# Shaping a nanobody to a toxin from Aquificota

An aspartate sits in a short loop between a helix and a strand, with hydrophobic residues close by on either side. This is the landmark of the site on our target, a toxin from Aquificota, and our binder is a nanobody.

Target sequence: MVFTWDTDKNQKLKNSEDRNFKGFEDVILAILEDRLLDILENKNYPNQVILVVEIEDYIYAVPTILSIEEYEEGKTIFAEFKTLYPSRKLSKMYKGGKKNE

Starting nanobody: QVKLEESGGGLVQAGGSLRLSCAASGSDVSKYKMGWFRQAPGKEREFVADIGPFFGITYYADSVKGRFTIYRDNYKNTVYLQMNSLKPEDTAVYYCNAKFRATGEEYWGQGTQVTVSS

Computed backbone of the complex, before any changes:
Amino acid sequence: MVFTWDTDKNQKLKNSEDRNFKGFEDVILAILEDRLLDILENKNYPNQVILVVEIEDYIYAVPTILSIEEYEEGKTIFAEFKTLYPSRKLSKMYKGGKKNE
Amino acid sequence: QVKLEESGGGLVQAGGSLRLSCAASGSDVSKYKMGWFRQAPGKEREFVADIGPFFGITYYADSVKGRFTIYRDNYKNTVYLQMNSLKPEDTAVYYCNAKFRATGEEYWGQGTQVTVSS
Repeated sequence: MVFTWDTDKNQKLKNSEDRNFKGFEDVILAILEDRLLDILENKNYPNQVILVVEIEDYIYAVPTILSIEEYEEGKTIFAEFKTLYPSRKLSKMYKGGKKNE
Repeated sequence: QVKLEESGGGLVQAGGSLRLSCAASGSDVSKYKMGWFRQAPGKEREFVADIGPFFGITYYADSVKGRFTIYRDNYKNTVYLQMNSLKPEDTAVYYCNAKFRATGEEYWGQGTQVTVSS
């Protein structure tokens, strides 16, 4: 699997208090730690999905372009991260019922 | 509430191949880290392979790397273990496991026997 992103965008995210200073490296770590909770369709951008990841105690939405390259030896998934943001709506959906109930 | 049912075990000659299946019901396996473990008589259960949620990032024990392949078919809600170049030391009961790290949910199958003879 291959992860890519715009370097300038990542730097902006890592310097943003509104994003809790998280960058795409934090998304990779979440995926490797099995904290990718769901993949949702992106109705505004049909060629993109929204990754739902848990980073520390927050749930983040990560709009992402996914593609699969198939080779004779196998296939590789390419994920280009576009942005990330914390989401109270997703936190209620994926943590509220389990944590509070 | 995930139920896991292994199949595909049996008796095979050394150098042969088998494919194990782990059919899941009760939830979509794509959100789980799915794995295979094995236990030979008198030994502790040991890790064989797992496949991460959604993207299918795989990890293998050194003893099976290059011979075994784990893969997932989300349409069939099933995880497979393709075992090639089997050796007598691969003889064990093989267990399917499903784990959701965010909640600590963990489920096990009943196991399927694999016996590799010379």

The interfaces here are computer models, so every verdict on binding is a prediction rather than a measurement. Residues are numbered sequentially along each chain, without an antibody numbering scheme.

At the start, the binder's K33 in CDR1 forms a salt bridge with that aspartate, target D34. In CDR2, F54 lies along target L36, L37, D38 and I39, while F55 nestles among target M1, I31, L36, I39, L51 and L66. CDR3 reaches target E33, D34 and L37. Every mutation is in the binder, and each variant is built on and compared with the best design so far, the incumbent.

## 1. K31->R and F55->W

Summary for K31->R with F55->W: a predicted setback. Binder K31 in CDR1 only grazes target L37, whereas F55 is surrounded by hydrophobic side chains. The variant has no reliable pose, so its new contacts are unknown. Tryptophan may be too bulky for that patch, but the pair leaves the blame open.

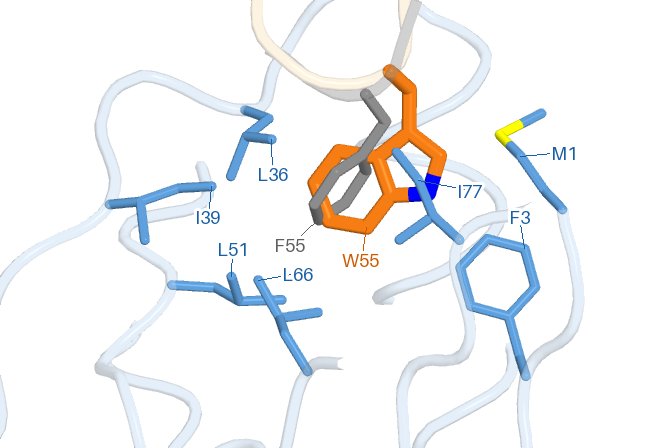
F55->W with the old side chain in gray, the new in orange, and target residues including M1, L36, I39 and L66 in blue. Each close-up shows one of several predicted models, with close polar atoms joined by dashes; only those that persist from model to model count as bonds in the text.

## 2. F100->V and R101->S

If F100->V and R101->S are introduced, predicted binding stays about the same. In CDR3, valine gives up phenylalanine's packing against target L37. Serine loses arginine's hydrogen bond to the backbone of target E33, but also removes a positive charge near target R35. Losses and relief may cancel, or these contacts may matter little. The incumbent stays.

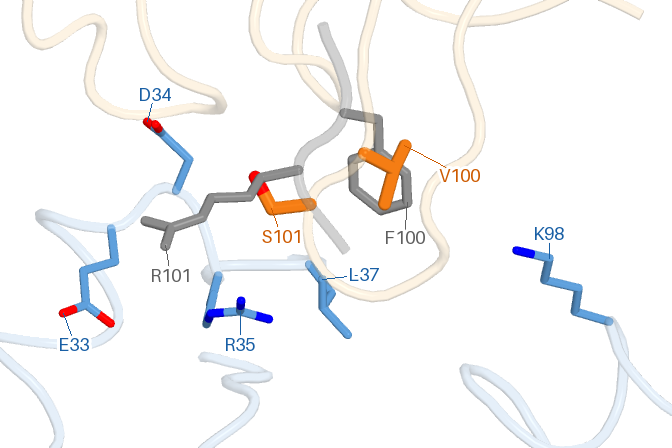
R101->S and F100->V with target E33, D34, R35, L37 and K98.

## 3. F55->E and T103->V

Versus the incumbent, F55->E with T103->V is predicted to bind worse. No dependable pose emerges. Binder T103 in CDR3 only brushes target K98, so suspicion falls on position 55, where a carboxylate would shed water without finding a partner among the hydrophobic residues.

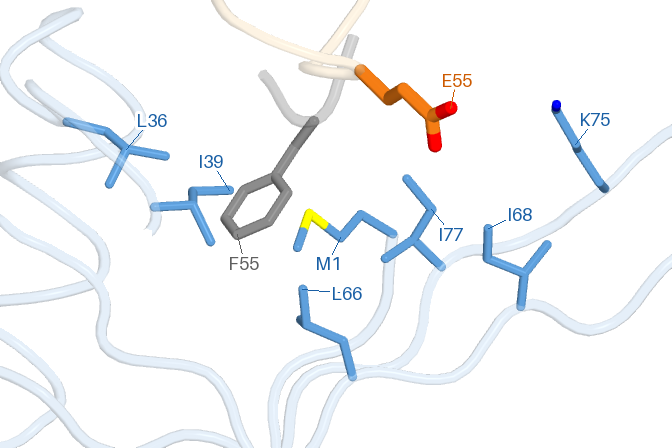
F55->E, with the variant laid onto the earlier design's pose, near target M1, L36, I39 and L66.

## 4. S30->R and K31->R

When you put S30->R and K31->R into CDR1, predicted affinity rises. Position 30 has no lasting contact before or after. Binder R31 still grazes target L37 and now also reaches D38 and Y94. Added positive charge near the acidic D38 may help, though such light contacts explain little. Both mutations carry forward, and R31's presence here makes W55 the likelier problem in variant 1.

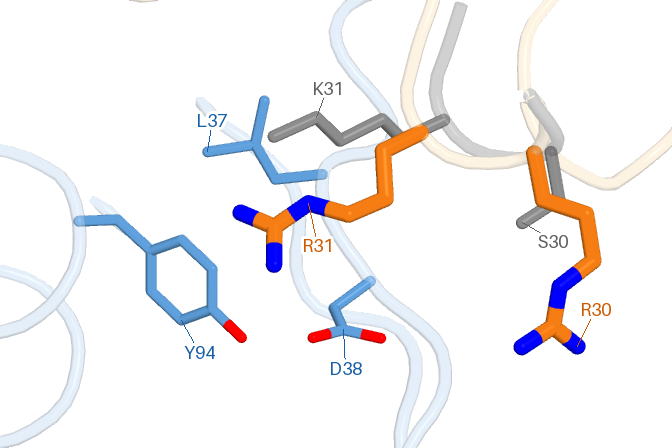
K31->R and S30->R with target L37, D38 and Y94.

## 5. K33->E and F55->L

For K33->E with F55->L, the prediction is that binding worsens sharply. The model finds no convincing pose. Glutamate replaces the salt-bridge partner of target D34 with a like charge, and leucine offers the hydrophobic patch less surface than phenylalanine. Either could account for the loss.

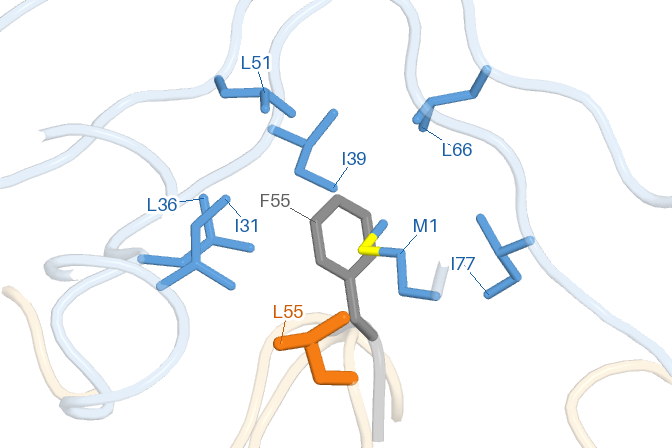
F55->L with target M1, I31, L36, I39, L51, L66 and I77.

## 6. K33->N and P53->N

Summary for K33->N with P53->N: a large predicted setback. Both original residues rest against target D34, and the variant cannot be placed reliably. Asparagine at 33 has no charge for a salt bridge. At 53, losing proline may loosen CDR2 just ahead of its phenylalanines.

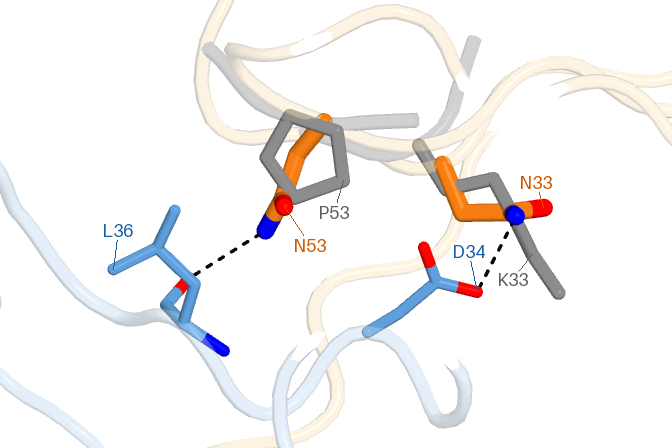
P53->N and K33->N with target D34 and L36.

## 7. F100->Y and A102->P

If F100->Y and A102->P are introduced, binding is expected to improve. Binder Y100 leaves target L37 and only skims Y94, while P102 packs against L37 as alanine did. The contacts do not explain the gain, although proline may stiffen CDR3 in a useful shape. Both mutations join the incumbent.

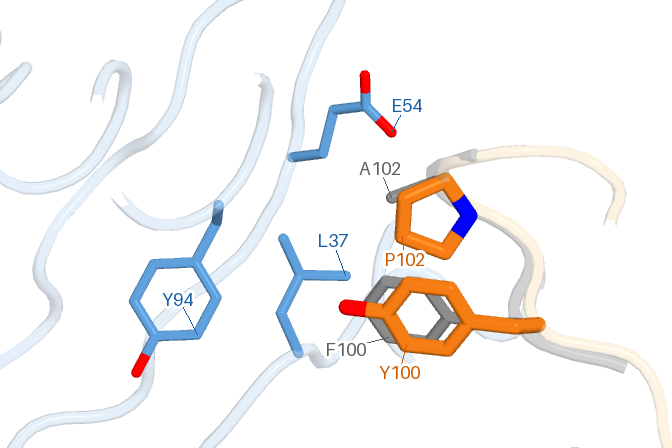
A102->P and F100->Y with target L37, E54 and Y94.

## 8. F55->K and T103->Y

Versus the incumbent, F55->K with T103->Y is predicted to bind far worse. There is no trustworthy pose. Binder T103 has no stable contact to lose, though tyrosine could crowd its surroundings. Lysine at 55 reverses the charge tried in variant 3, suggesting that the patch welcomes neither sign.

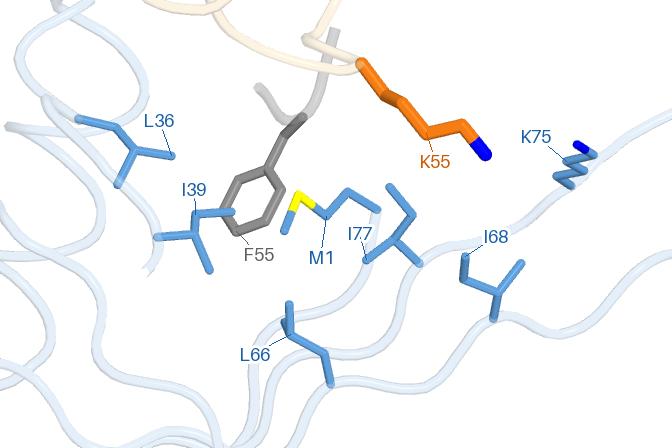
F55->K, with the variant laid onto the earlier design's pose, near target M1, L36, I39 and L66.

## 9. F54->L and F55->Q

When you put F54->L and F55->Q into CDR2, predicted affinity falls. The binder also adopts a different pose. Its L54 now meets target W5, D6 and E80, while Q55 lies against target T4 and hydrogen-bonds to the backbone of W5. The move suggests that the aromatic pair helps hold the binder at its original site.

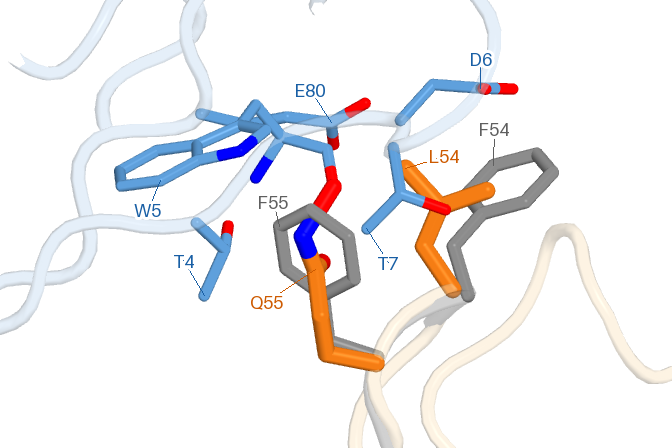
F55->Q and F54->L, with the old binder laid onto the new pose, near target T4, W5, D6 and E80.

## 10. R31->F and R101->L

For R31->F with R101->L, modelled binding worsens greatly. In the incumbent, binder R31 now forms a salt bridge with target D38, and R101 hydrogen-bonds to the backbone of target E33. Neither hydrophobic replacement can do this, and no clear pose remains. Since variant 2 tolerated serine at 101, losing R31 is the more plausible cause, though leucine may bring its own cost.

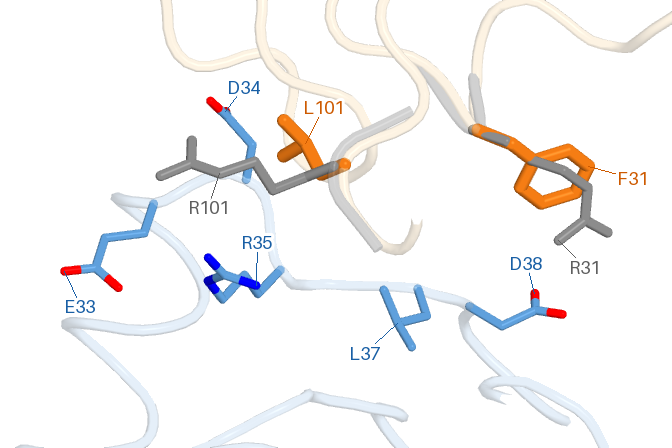
R101->L and R31->F, with the variant laid onto the earlier design's pose, near target E33, D34, R35, L37 and D38.

## 11. F54->H and Y100->V

Summary for F54->H with Y100->V: a major predicted setback. The pose becomes uncertain. Binder Y100 only skims target Y94, and valine was tolerated there in variant 2, albeit in another background. That points toward histidine, whose smaller, more polar ring may cover target L36 through I39 poorly.

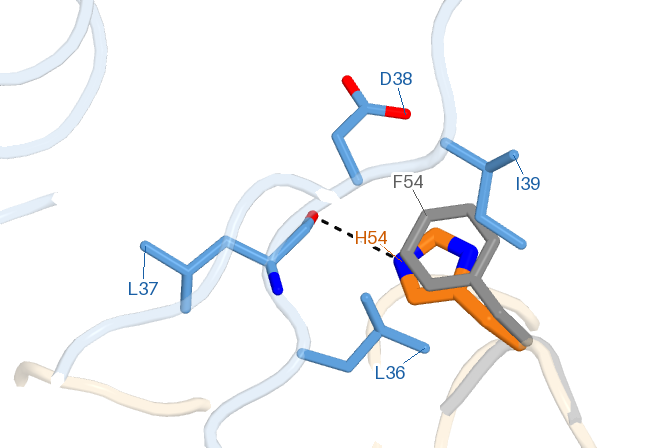
F54->H with target L36, L37, D38 and I39.

## 12. K33->R and E105->R

If K33->R and E105->R are introduced, predicted binding improves. Binder R33 keeps the salt bridge with target D34. In CDR3, E105 had no persistent contact, but R105 forms a salt bridge with E101, the target's last residue. Binder S27 and R31 also gain hydrogen bonds to target N100, while binder R101 loses its bond to target E33.

Turning a like charge into an opposite one plausibly draws in the target's C-terminal end, though neither mutation is tested alone. Both carry forward.

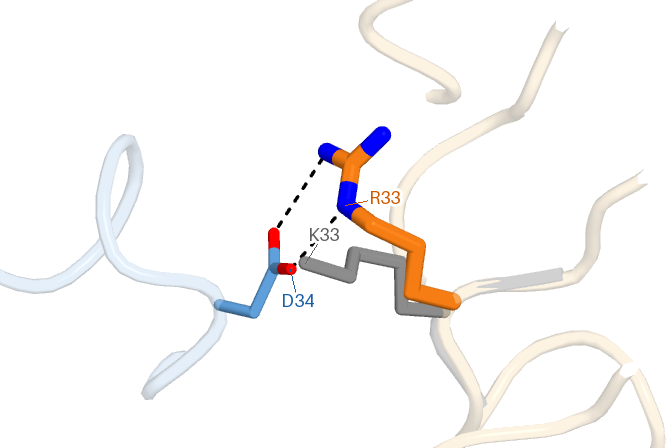
K33->R with target D34.

## 13. P53->V and F54->Y

Versus the incumbent, P53->V with F54->Y is expected to bind much worse. No credible pose is found. Valine removes the proline ring resting on target D34 and frees the backbone, while tyrosine adds a hydroxyl that may not fit beside target L36 through I39. Their effects cannot be separated.

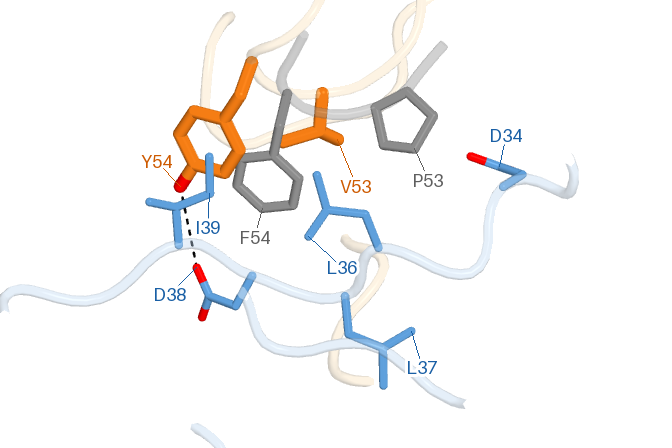
F54->Y and P53->V with target D34, L36, L37, D38 and I39.

## 14. S27->D and R33->K

When you put S27->D and R33->K into CDR1, predicted affinity falls steeply. Lysine retains the bridge to target D34, but aspartate loses serine's hydrogen bond to the backbone of target N100. Binder R31 also loses its bonds to target N100 and L37, although binder R101 regains target E33. A negative charge may be unwelcome near the acidic C-terminus, or arginine at 33 may help position the loop.

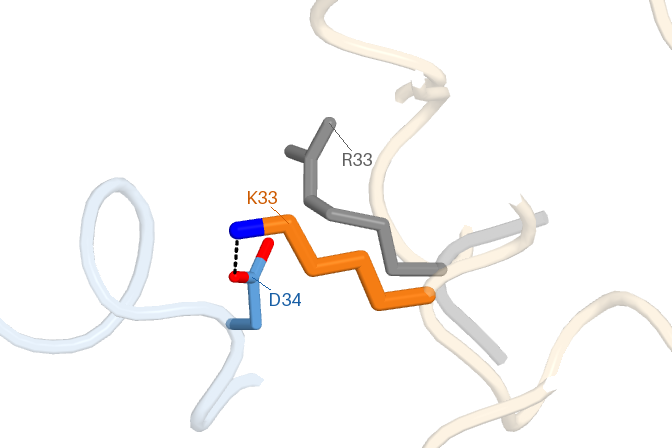
R33->K with target D34.

## 15. P53->K and T103->V

For P53->K with T103->V, computed binding worsens markedly. Binder K53 gains hydrogen bonds to the backbone of target D34 and L36. Valine, however, cannot keep the bond that T103 now makes to target E101. Binder Y107 picks up that glutamate, but S27 and Y100 lose their bonds to target N100, and R31 its bond to target L37. New hydrogen bonds apparently need not repay a disturbed network.

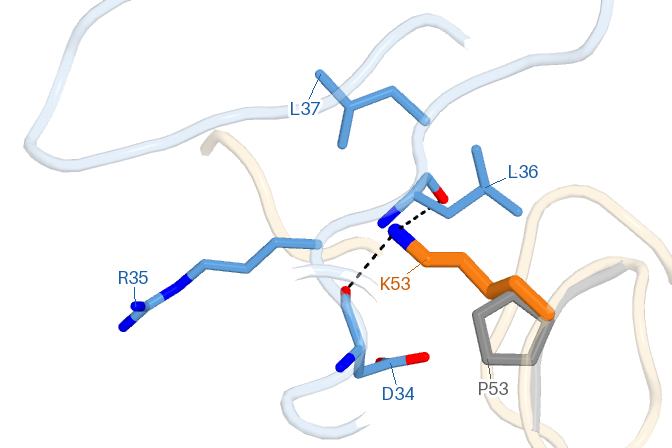
P53->K with target D34, R35, L36 and L37.

## 16. Y32->L and F55->Y

Summary for Y32->L with F55->Y: a severe predicted setback. The binder has no well-defined pose. Its Y32 only brushes target N100 and E101, but may support CDR1. At 55, tyrosine could push a hydroxyl into hydrophobic surroundings, an uncertain explanation given the second mutation.

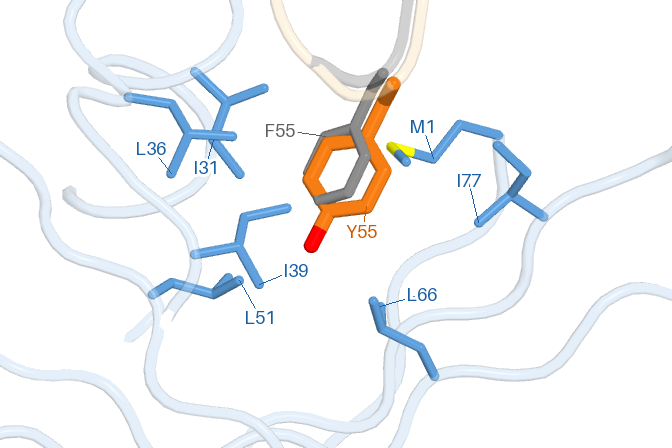
F55->Y with target M1, I31, L36, I39, L51, L66 and I77.

## 17. R33->N and I57->L

If R33->N and I57->L are introduced, binding is predicted to weaken greatly. In CDR2, leucine grazes target I31 and L32 just as isoleucine did. Binder N33 offers target D34 a hydrogen bond in place of the salt bridge, and binder D50 now lies close to that like charge. Binder Y100 also loses contact with target G97, and T103 its bond to target E101. The missing positive charge is the likeliest cause.

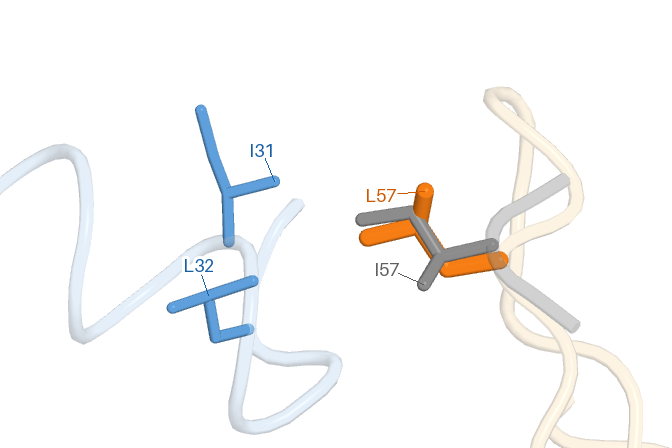
I57->L with target I31 and L32.

## What this target wants

The best design is variant 12, carrying S30->R, K31->R, K33->R, F100->Y, A102->P and E105->R. It is predicted to bind far better than the start, with a confidently modelled interface.

Final nanobody: QVKLEESGGGLVQAGGSLRLSCAASGSDVRRYRMGWFRQAPGKEREFVADIGPFFGITYYADSVKGRFTIYRDNYKNTVYLQMNSLKPEDTAVYYCNAKYRPTGREYWGQGTQVTVSS

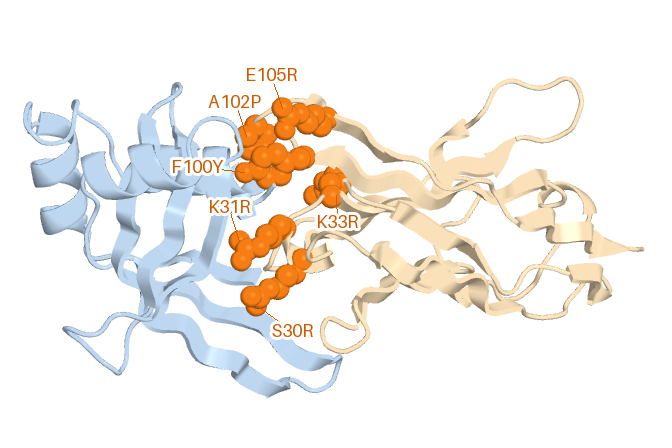
The whole final complex, with the target in pale blue, the binder in pale orange and side chains that differ from the start as orange spheres.

The predictions favor a hydrophobic anchor in CDR2: F55 in the patch around target I31, L36 and I39, F54 beside it, and P53 against target D34. Every variant altering one of these fares worse, although always with a second mutation present.

Around the anchor, they favor positive side chains facing the target's acids: binder R33 and R101 at D34, R31 at D38, and R105 at E101. Position 101 appears the most negotiable, having accepted serine early on. Binder S27, R31 and Y100 hydrogen-bond to target N100, T103 bonds to target E101, and P102 covers target L37.

The models argue against charge, polarity or altered size at 54 and 55, against replacing P53, and against removing the positive charge at 31 or 33. They also discourage changes that loosen the hydrogen bonds to the target's C-terminal end, even when new bonds appear elsewhere.